Scientist: The target is the FKBP-type PPIase domain of trigger factor from Mesorhizobium japonicum.

Target sequence: GDRVSIDYVGKIDGEAFAGGAGTDQLLVLGSKEFIPGFEDQLIGTKAGDEKQVTVTFPENYQAAHLAGKEATFDVTVKEVSKPGEL

Starting binder: SPEDNFDIWEFFAAFEEIKSPEELRRLIERRIRAMVRRRARERGASEEEVERVYRELLRELDKFSLEELLGDEEAVQRALNRLKRRMYRLIQ

This is the structural model for those sequences.
Amino acid sequence: GDRVSIDYVGKIDGEAFAGGAGTDQLLVLGSKEFIPGFEDQLIGTKAGDEKQVTVTFPENYQAAHLAGKEATFDVTVKEVSKPGEL
Amino acid sequence: SPEDNFDIWEFFAAFEEIKSPEELRRLIERRIRAMVRRRARERGASEEEVERVYRELLRELDKFSLEELLGDEEAVQRALNRLKRRMYRLIQ
């Protein structure tokens, strides 16, 4: 799938959490590297797009304070590239 | 595999409790191995290739000062991003 570079700011119940903000994060759409539902909401975006992504951390997540919690991320898509173009 | 699922948010949750460069190195190594094994499974790479790529990423990690990374979430984000980009070049 396409590769995106994103900035994001995530909150749970309106509160920032550790690692919830990221910059220039490389993400391969379809990789399932991020929590379920995150990458899918970025399919079809282009550079400059801003999008709110809402996901729920799995119940069995290792970070217990995040497990089962719904997080909302304000995402800015910085770049979009085809596979192999890194 | 549960090892392949150690993601960036689990990393940073654990990072909040890290007190020493030695602990930080072990945490980064765990994240690196998770990234490499996930990518290798996606591409059908052998276990031999996984170990070779992992060692290469550890050499890249040696270029950072763990003392300077300690307590600096943004710097750790940048280091992990650089390692991930390197991994994608090594396992296409």
């Amino acid at each position: 799938g396409d590769r995106v570079s994103i900035d994001y700011v995530g909150k749970i119940d309106g509160e920032a959490f550790a690692g919830g903000a990221g910059t220039d994060q490389l993400l391969v759409l379809g990789s399932k590297e991020f929590i379920p539902g995150f990458e899918d909401q970025l399919i079809g975006t282009k550079a400059g797009d801003e999008k709110q992504v809402t996901v729920t951390f799995p119940e069995n997540y290792q970070a217990a304070h995040l497990a089962g919690k719904e997080a909302t991320f304000d995402v800015t898509v910085k770049e979009v590239s085809k596979p192999g173009e890194l | 595999s549960p090892e392949d699922n150690f993601d960036i948010w689990e990393f940073f949750a654990a990072f909040e409790e890290i007190k020493s460069p030695e602990e930080l190195r072990r945490l980064i190594e765990r994240r690196i191995r998770a990234m490499v094994r996930r990518r290798a499974r996606e591409r059908g790479a052998s276990e031999e290739e996984v170990e070779r790529v992992y060692r290469e990423l550890l050499r890249e990690l040696d270029k950072f000062s763990l003392e300077e990374l300690l307590g600096d979430e943004e710097a750790v984000q940048r280091a992990l991003n650089r390692l991930k980009r390197r991994m994608y070049r090594l396992i296409q």

Colleague: All structures and binding outcomes here are computational estimates, and none has been measured.

Scientist: Is binding enhanced by the binder changes F12D/E73S/R89S?

Colleague: No, it is predicted to diminish, so the starting design remains the incumbent. D12 still rests against target G19, but S73 loses the glutamate's hydrogen bond to that residue's backbone, and binder W9 stops packing there. Position 89 makes no lasting contact either way. A weaker hold around G19 may be the cost.

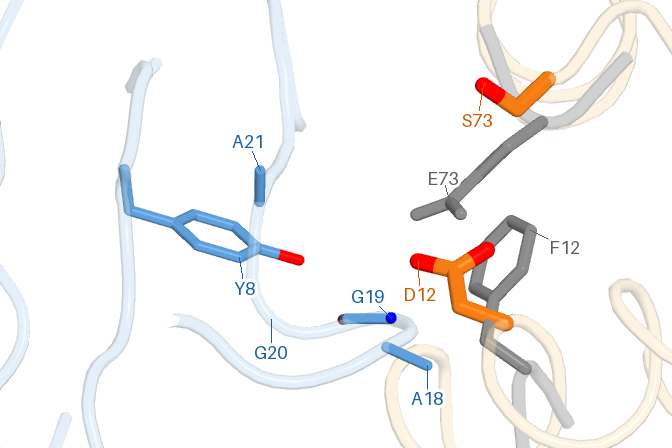
F12D and E73S near target A18, G19 and G20, with old side chains gray, new ones orange and target residues blue. These views use one predicted model apiece and draw its polar contacts as dashes; a bond that most other predictions lack is treated as absent in the text.

Scientist: What does N5E/D7T/I8V/W9F do to affinity?

Colleague: It raises predicted affinity, and this candidate becomes the incumbent. F9, in the binder's first helix, gives up tryptophan's hydrogen bond to target G19 but stays in the hydrophobic pocket of Y8, F34, I35, F57 and F73. T7 preserves the hydrogen bond to target Y61, V8 packs on target Q25 as well as F34, and E5 grazes the surface. The smaller ring may seat better, though no change is isolated.

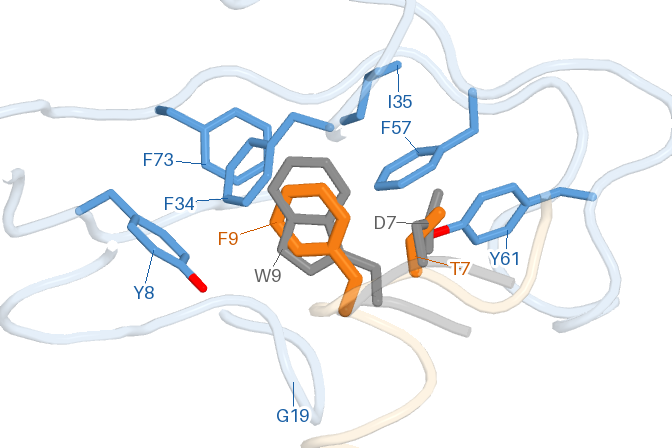
W9F and D7T with target Y8, F34, I35, F57, Y61 and F73.

Scientist: Would E10V/R30Y/Q77Y disrupt binding?

Colleague: Yes, severely in the prediction, which finds no reliable bound arrangement. In the incumbent, E10 hydrogen-bonds to the backbone of target Q62 and A63, which valine's side chain cannot do. Binder Q77 lies against target D24 and Q25, where tyrosine might be too bulky, while binder R30 contributes little contact.

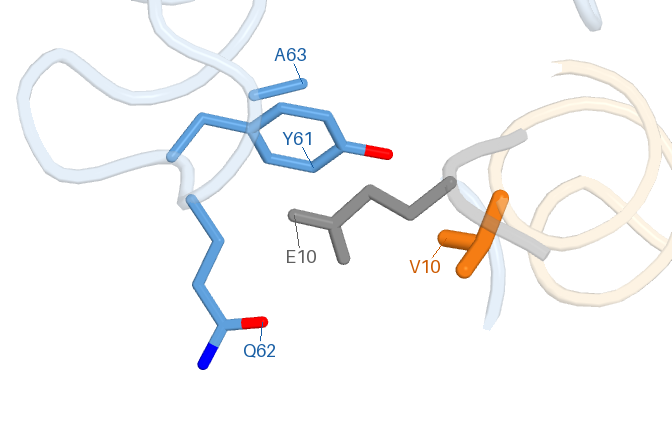
E10V, overlaid on the earlier design's pose, beside target Y61, Q62 and A63.

Scientist: With V8I/F9L/N81E, is binding tightened or loosened?

Colleague: Greatly loosened, by the look of the model, with no dependable placement. Leucine removes the pocket's aromatic partner, and E81 replaces an asparagine that hydrogen-bonds to the backbone of target D24 and L26. Either could matter; V8I simply restores a starting residue.

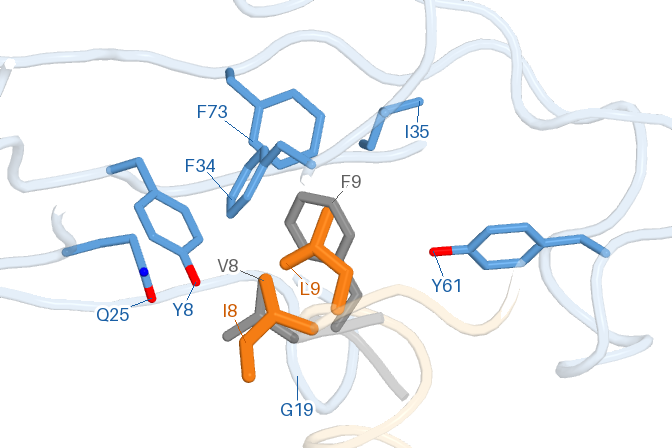
F9L and V8I near target Y8, Q25, F34 and I35.

Scientist: Does E5S/E16Q/E42D/E73R enhance binding?

Colleague: No, predicted binding is essentially unaltered, and the incumbent stays. Binder positions 5 and 16 only brush the target before and after. The shorter D42 loses a hydrogen bond to target K32's backbone, while R73 gains one to target A21's. These peripheral effects may be small or may cancel.

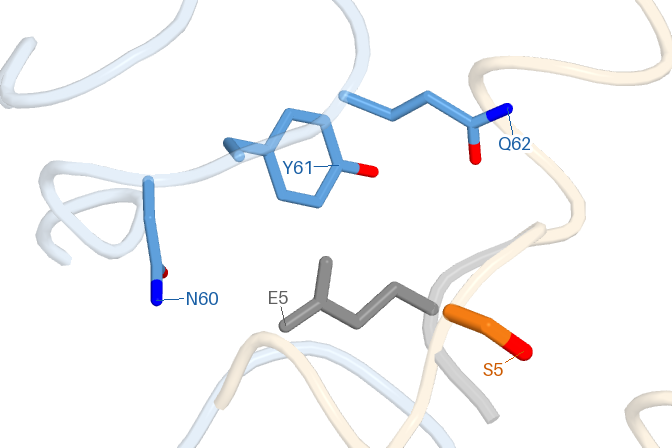
E5S beside target N60, Y61 and Q62.

Scientist: How does E5N/T7D/V8I/I18A affect affinity?

Colleague: It leaves predicted affinity about level, so nothing is carried forward. D7 bonds to target Y61 as threonine does, I8 still packs on target F34, and N5 and A18 stay clear of the target. Positions 5, 7 and 8 are back to their starting residues, which points to the retained F9 as the source of the earlier gain.

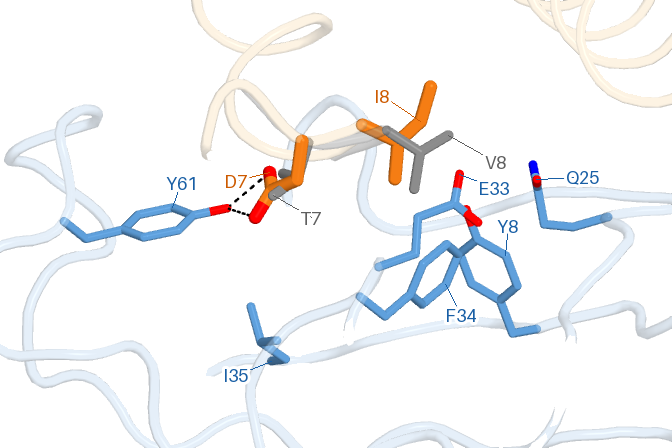
T7D and V8I near target Q25, F34 and Y61.

Scientist: Would F6W/F12L/E42L/K84S disrupt binding?

Colleague: Yes, predicted binding weakens, and the binder shifts position. K84, in its fourth helix, forms a salt bridge with target E33 and a hydrogen bond to L26's backbone. Serine loses both, a plausible cause. L42 also loses the bond to target K32, while L12 packs on target G19 and W6 stays marginal.

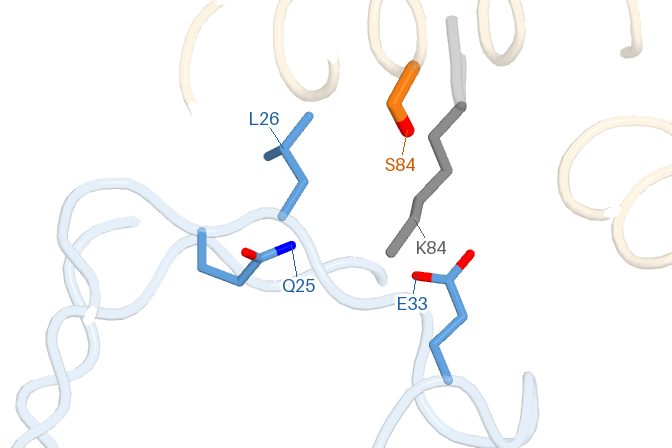
K84S with target Q25, L26 and E33.

Scientist: Does E5L/V8I/E16Q/R31G tighten or loosen binding?

Colleague: It loosens it in the model. Glycine removes binder R31's salt bridge to target E33 and may destabilize the second helix. L5 just grazes target N60, I8 keeps F34, and Q16 packs on A18. Since V8I and E16Q each appear in neutral candidates, R31G is the leading suspect.

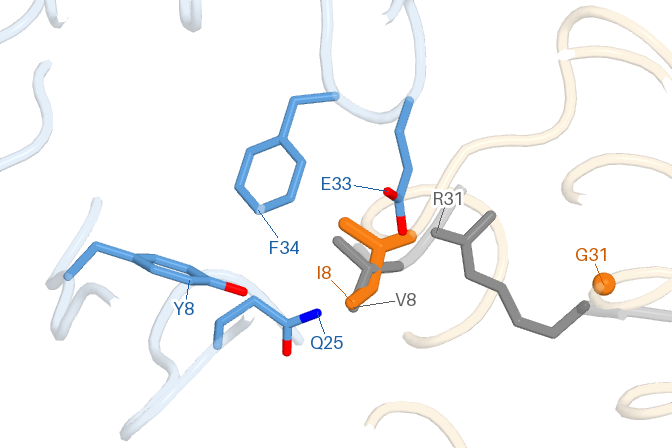
V8I and R31G near target Q25, E33 and F34.

Scientist: Is binding enhanced by E5A/E10K/E73R?

Colleague: No, it is computed to diminish. K10 hydrogen-bonds to target Q62 but loses glutamate's backbone bonds and its packing on Y61 and A63. A5 loses only a glancing contact, and R73 bonds to target A21 as it does in a neutral candidate. Lysine therefore seems the likeliest liability, perhaps because it cannot accept hydrogen bonds.

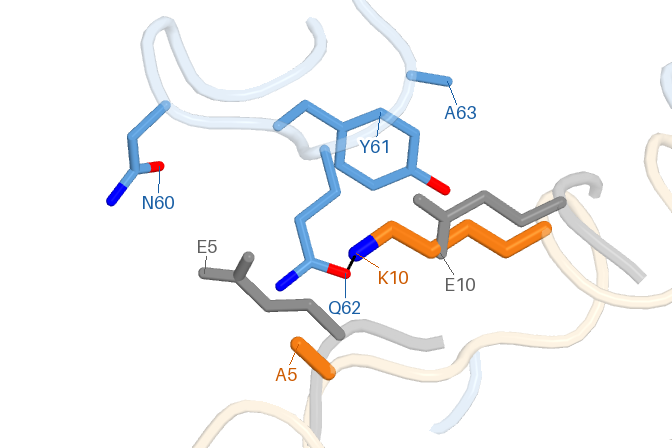
E10K and E5A beside target N60, Y61, Q62 and A63.

Scientist: What happens to affinity with E5R/F6L/E10K/E74V?

Colleague: Predicted affinity falls sharply, and no convincing complex emerges. K10 again removes the carboxylate facing target Q62 and A63. Binder E5, F6 and E74 only skim the target in the incumbent, so their contacts don't explain the larger drop.

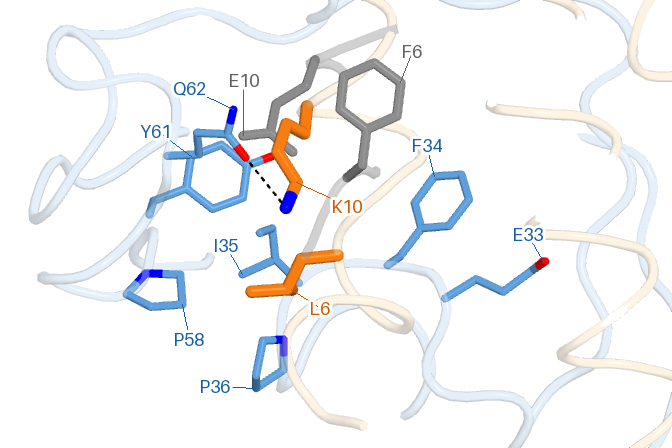
E10K and F6L near target F34, P58, Y61 and Q62.

Scientist: Would E5N/T7D/F9W disrupt binding?

Colleague: Yes, it is predicted to weaken. N5 leaves the surface and D7 keeps the bond to target Y61, both as in a neutral candidate, which implicates tryptophan. W9 reaches more of the pocket and bonds to target G19, but binder E10 loses its bond to target A63 and binder A13 leaves target A18. Those losses also occur in that neutral candidate, so the contacts don't settle why the larger ring fares worse.

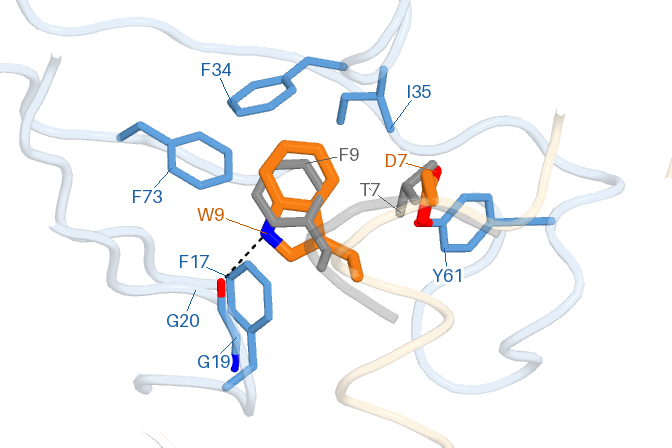
F9W and T7D with target F17, G19, F34, I35 and Y61.

Scientist: With E5H/E10A/R31G/L80M, is binding tighter or looser?

Colleague: Looser, going by the prediction. A10 holds target Y61 through its own backbone and some packing, but lets go of Q62 and A63. G31 again forfeits the salt bridge to target E33, and H5 and M80 make no lasting contact. Either polar loss could be responsible.

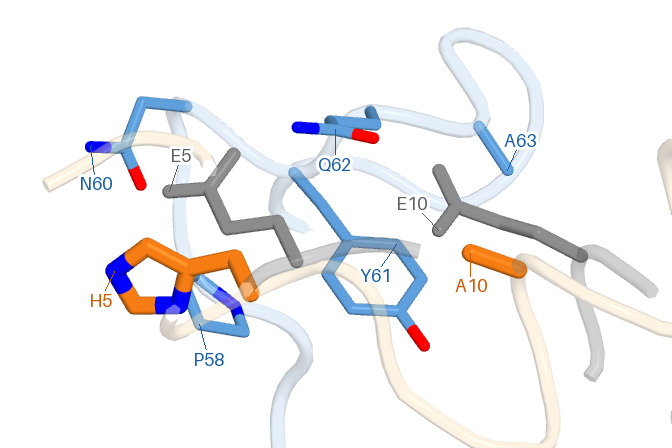
E10A and E5H beside target N60, Y61, Q62 and A63.

Scientist: Does F6Q/E16D/K84E enhance binding?

Colleague: No, predicted binding is greatly diminished. E84 puts a negative charge beside target E33, replacing a salt bridge with likely repulsion, and loses the hold on L26. Q6 and D16 alter only faint contacts. The drop exceeds that of the K84S candidate, consistent with this site favoring a positive partner.

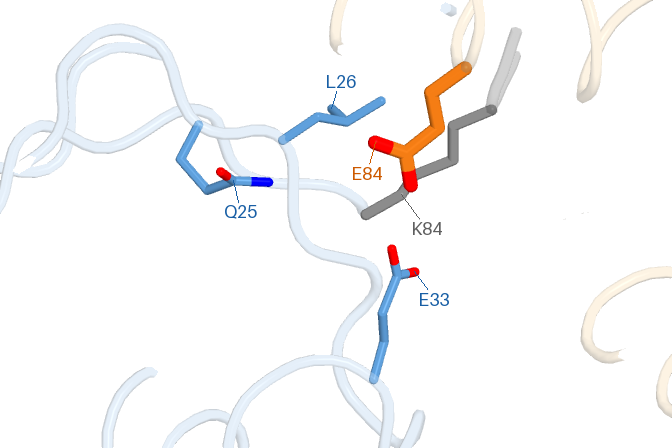
K84E with target Q25, L26 and E33.

Scientist: What does E10K/A13K/R38M/Y88F do to affinity?

Colleague: It reduces predicted affinity drastically, leaving no trustworthy pose. Besides the recurring K10, a long lysine replaces binder A13 where it packs against target A18. Methionine cannot reproduce binder R38's hydrogen bond to target K32's backbone. F88 keeps the ring that meets target V28, but the blame cannot be apportioned.

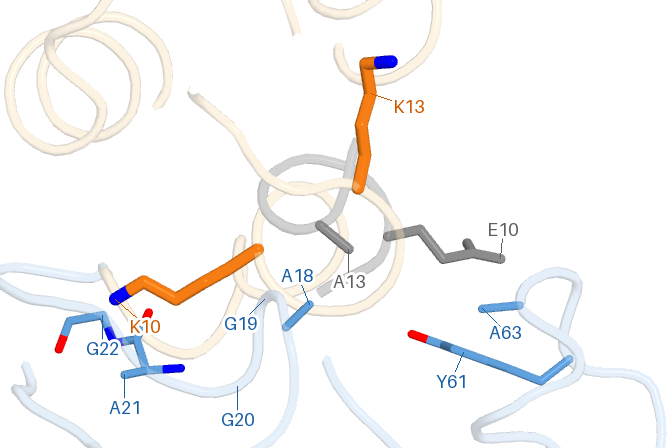
E10K and A13K, overlaid on the earlier design's pose, near target A18, G19, Y61 and A63.

Scientist: Would E5Q/F9H/Q77L disrupt binding?

Colleague: Yes, heavily in the model, which cannot place the binder with confidence. Histidine offers a smaller, polar ring to a hydrophobic pocket, probably a poor match. L77 also puts a nonpolar side chain by target D24 and Q25, whereas position 5 is peripheral.

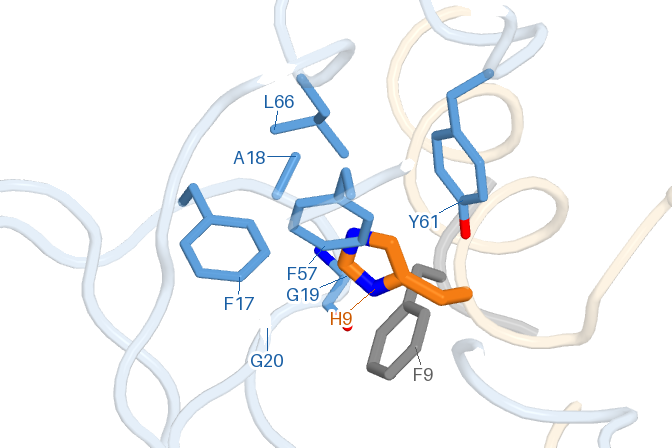
F9H near target F17, G19, F57, Y61 and L66.

Scientist: Is binding tightened or loosened with P2R/E10D/F12Q?

Colleague: Much tightened, by the look of the prediction, and this becomes the incumbent. The shorter D10 keeps a carboxylate and hydrogen-bonds to target Y61 and Q62. Q12 packs on target G19 and bonds to A21's backbone, which phenylalanine's ring cannot do. Binder V8 gains a backbone-to-backbone bond with target E33, and binder F9 reaches target F38, suggesting closer seating. R2 makes no lasting contact, so D10 and Q12 probably account for the gain, in unknown shares.

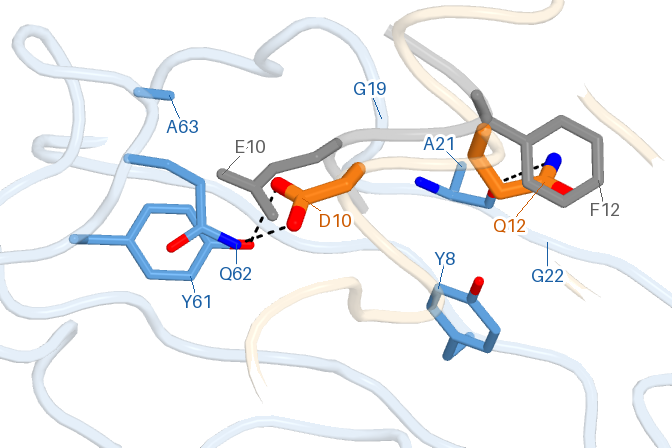
E10D and F12Q with target G19, A21, Y61 and Q62.

Scientist: Is binding enhanced by D4Q/F6W/Q12E/M35A?

Colleague: No, it is predicted to fall below the new incumbent's. E12 still packs on target G19 but loses the bond to A21's backbone, perhaps because glutamate lacks glutamine's hydrogen-bond donor. Q4 gains a bond to target Q62, while positions 6 and 35 remain marginal. Q12E is the most evident suspect.

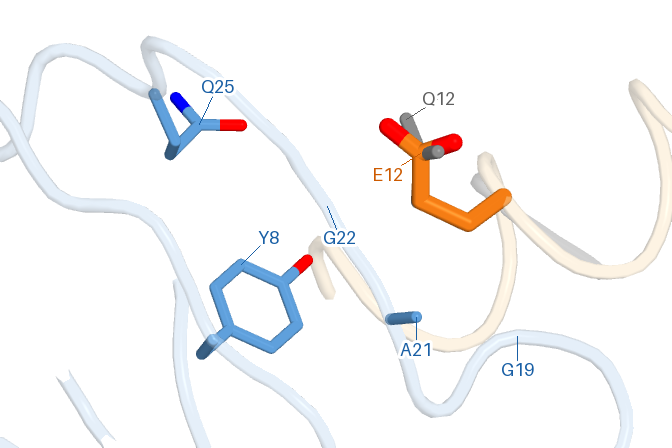
Q12E near target G19, A21 and G22.

Scientist: How does F9Y/E16D/Q77I/R89M affect affinity?

Colleague: It cuts predicted affinity steeply, with no credible docking. Tyrosine's hydroxyl may be hard to bury in the pocket. The other changes shorten the side chain against target A18, remove the glutamine beside D24 and Q25, and alter a slight contact with L86, so tyrosine's role is uncertain.

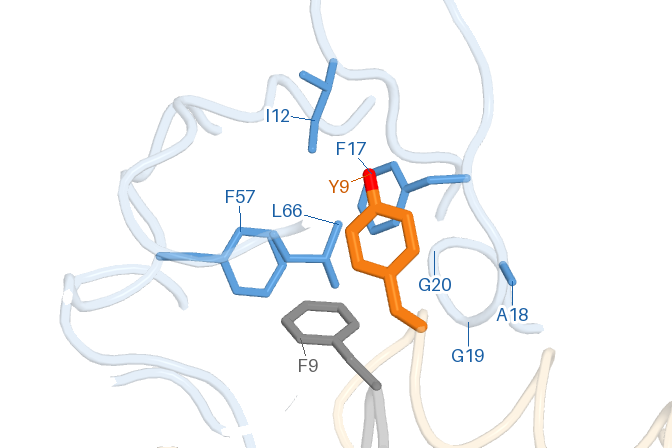
F9Y, overlaid on the earlier design's pose, near target F17, G19, F57 and L66.

Scientist: Which design comes out best overall?

Colleague: The one combining N5E/D7T/I8V/W9F with P2R/E10D/F12Q. It is predicted to bind far better than the start, with a confidently modelled interface.

Final binder: SREDEFTVFDFQAAFEEIKSPEELRRLIERRIRAMVRRRARERGASEEEVERVYRELLRELDKFSLEELLGDEEAVQRALNRLKRRMYRLIQ

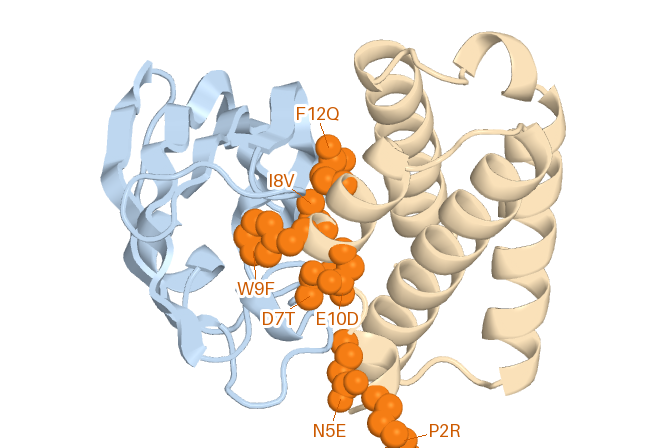
The whole final complex, with the target pale blue, the binder pale orange and side chains differing from the start as orange spheres.

Scientist: What does this target want from a binder?

Colleague: The predictions favor phenylalanine at binder position 9, in the pocket of target Y8, F34, I35, F38, F57 and F73. Around it, they favor threonine or aspartate at 7 for target Y61, valine or isoleucine at 8 for F34, a carboxylate at 10 for Y61 and Q62, and glutamine at 12 for A21's backbone. Aspartate at 10 features in the best design.

They also favor keeping binder R31 and K84 as positive partners for target E33, with binder R38 holding target K32's backbone. Binder Q77, N81, R85 and Y88 line the target strand from D24 to V28, and binder A13 fits against target A18, though their individual value is unresolved.

The predictions discourage other rings or leucine at 9, lysine or nonpolar residues at 10, acids at 12 or 84, glycine at 31 and hydrophobic replacements at 77. Because the changes come in groups, these preferences remain inferences.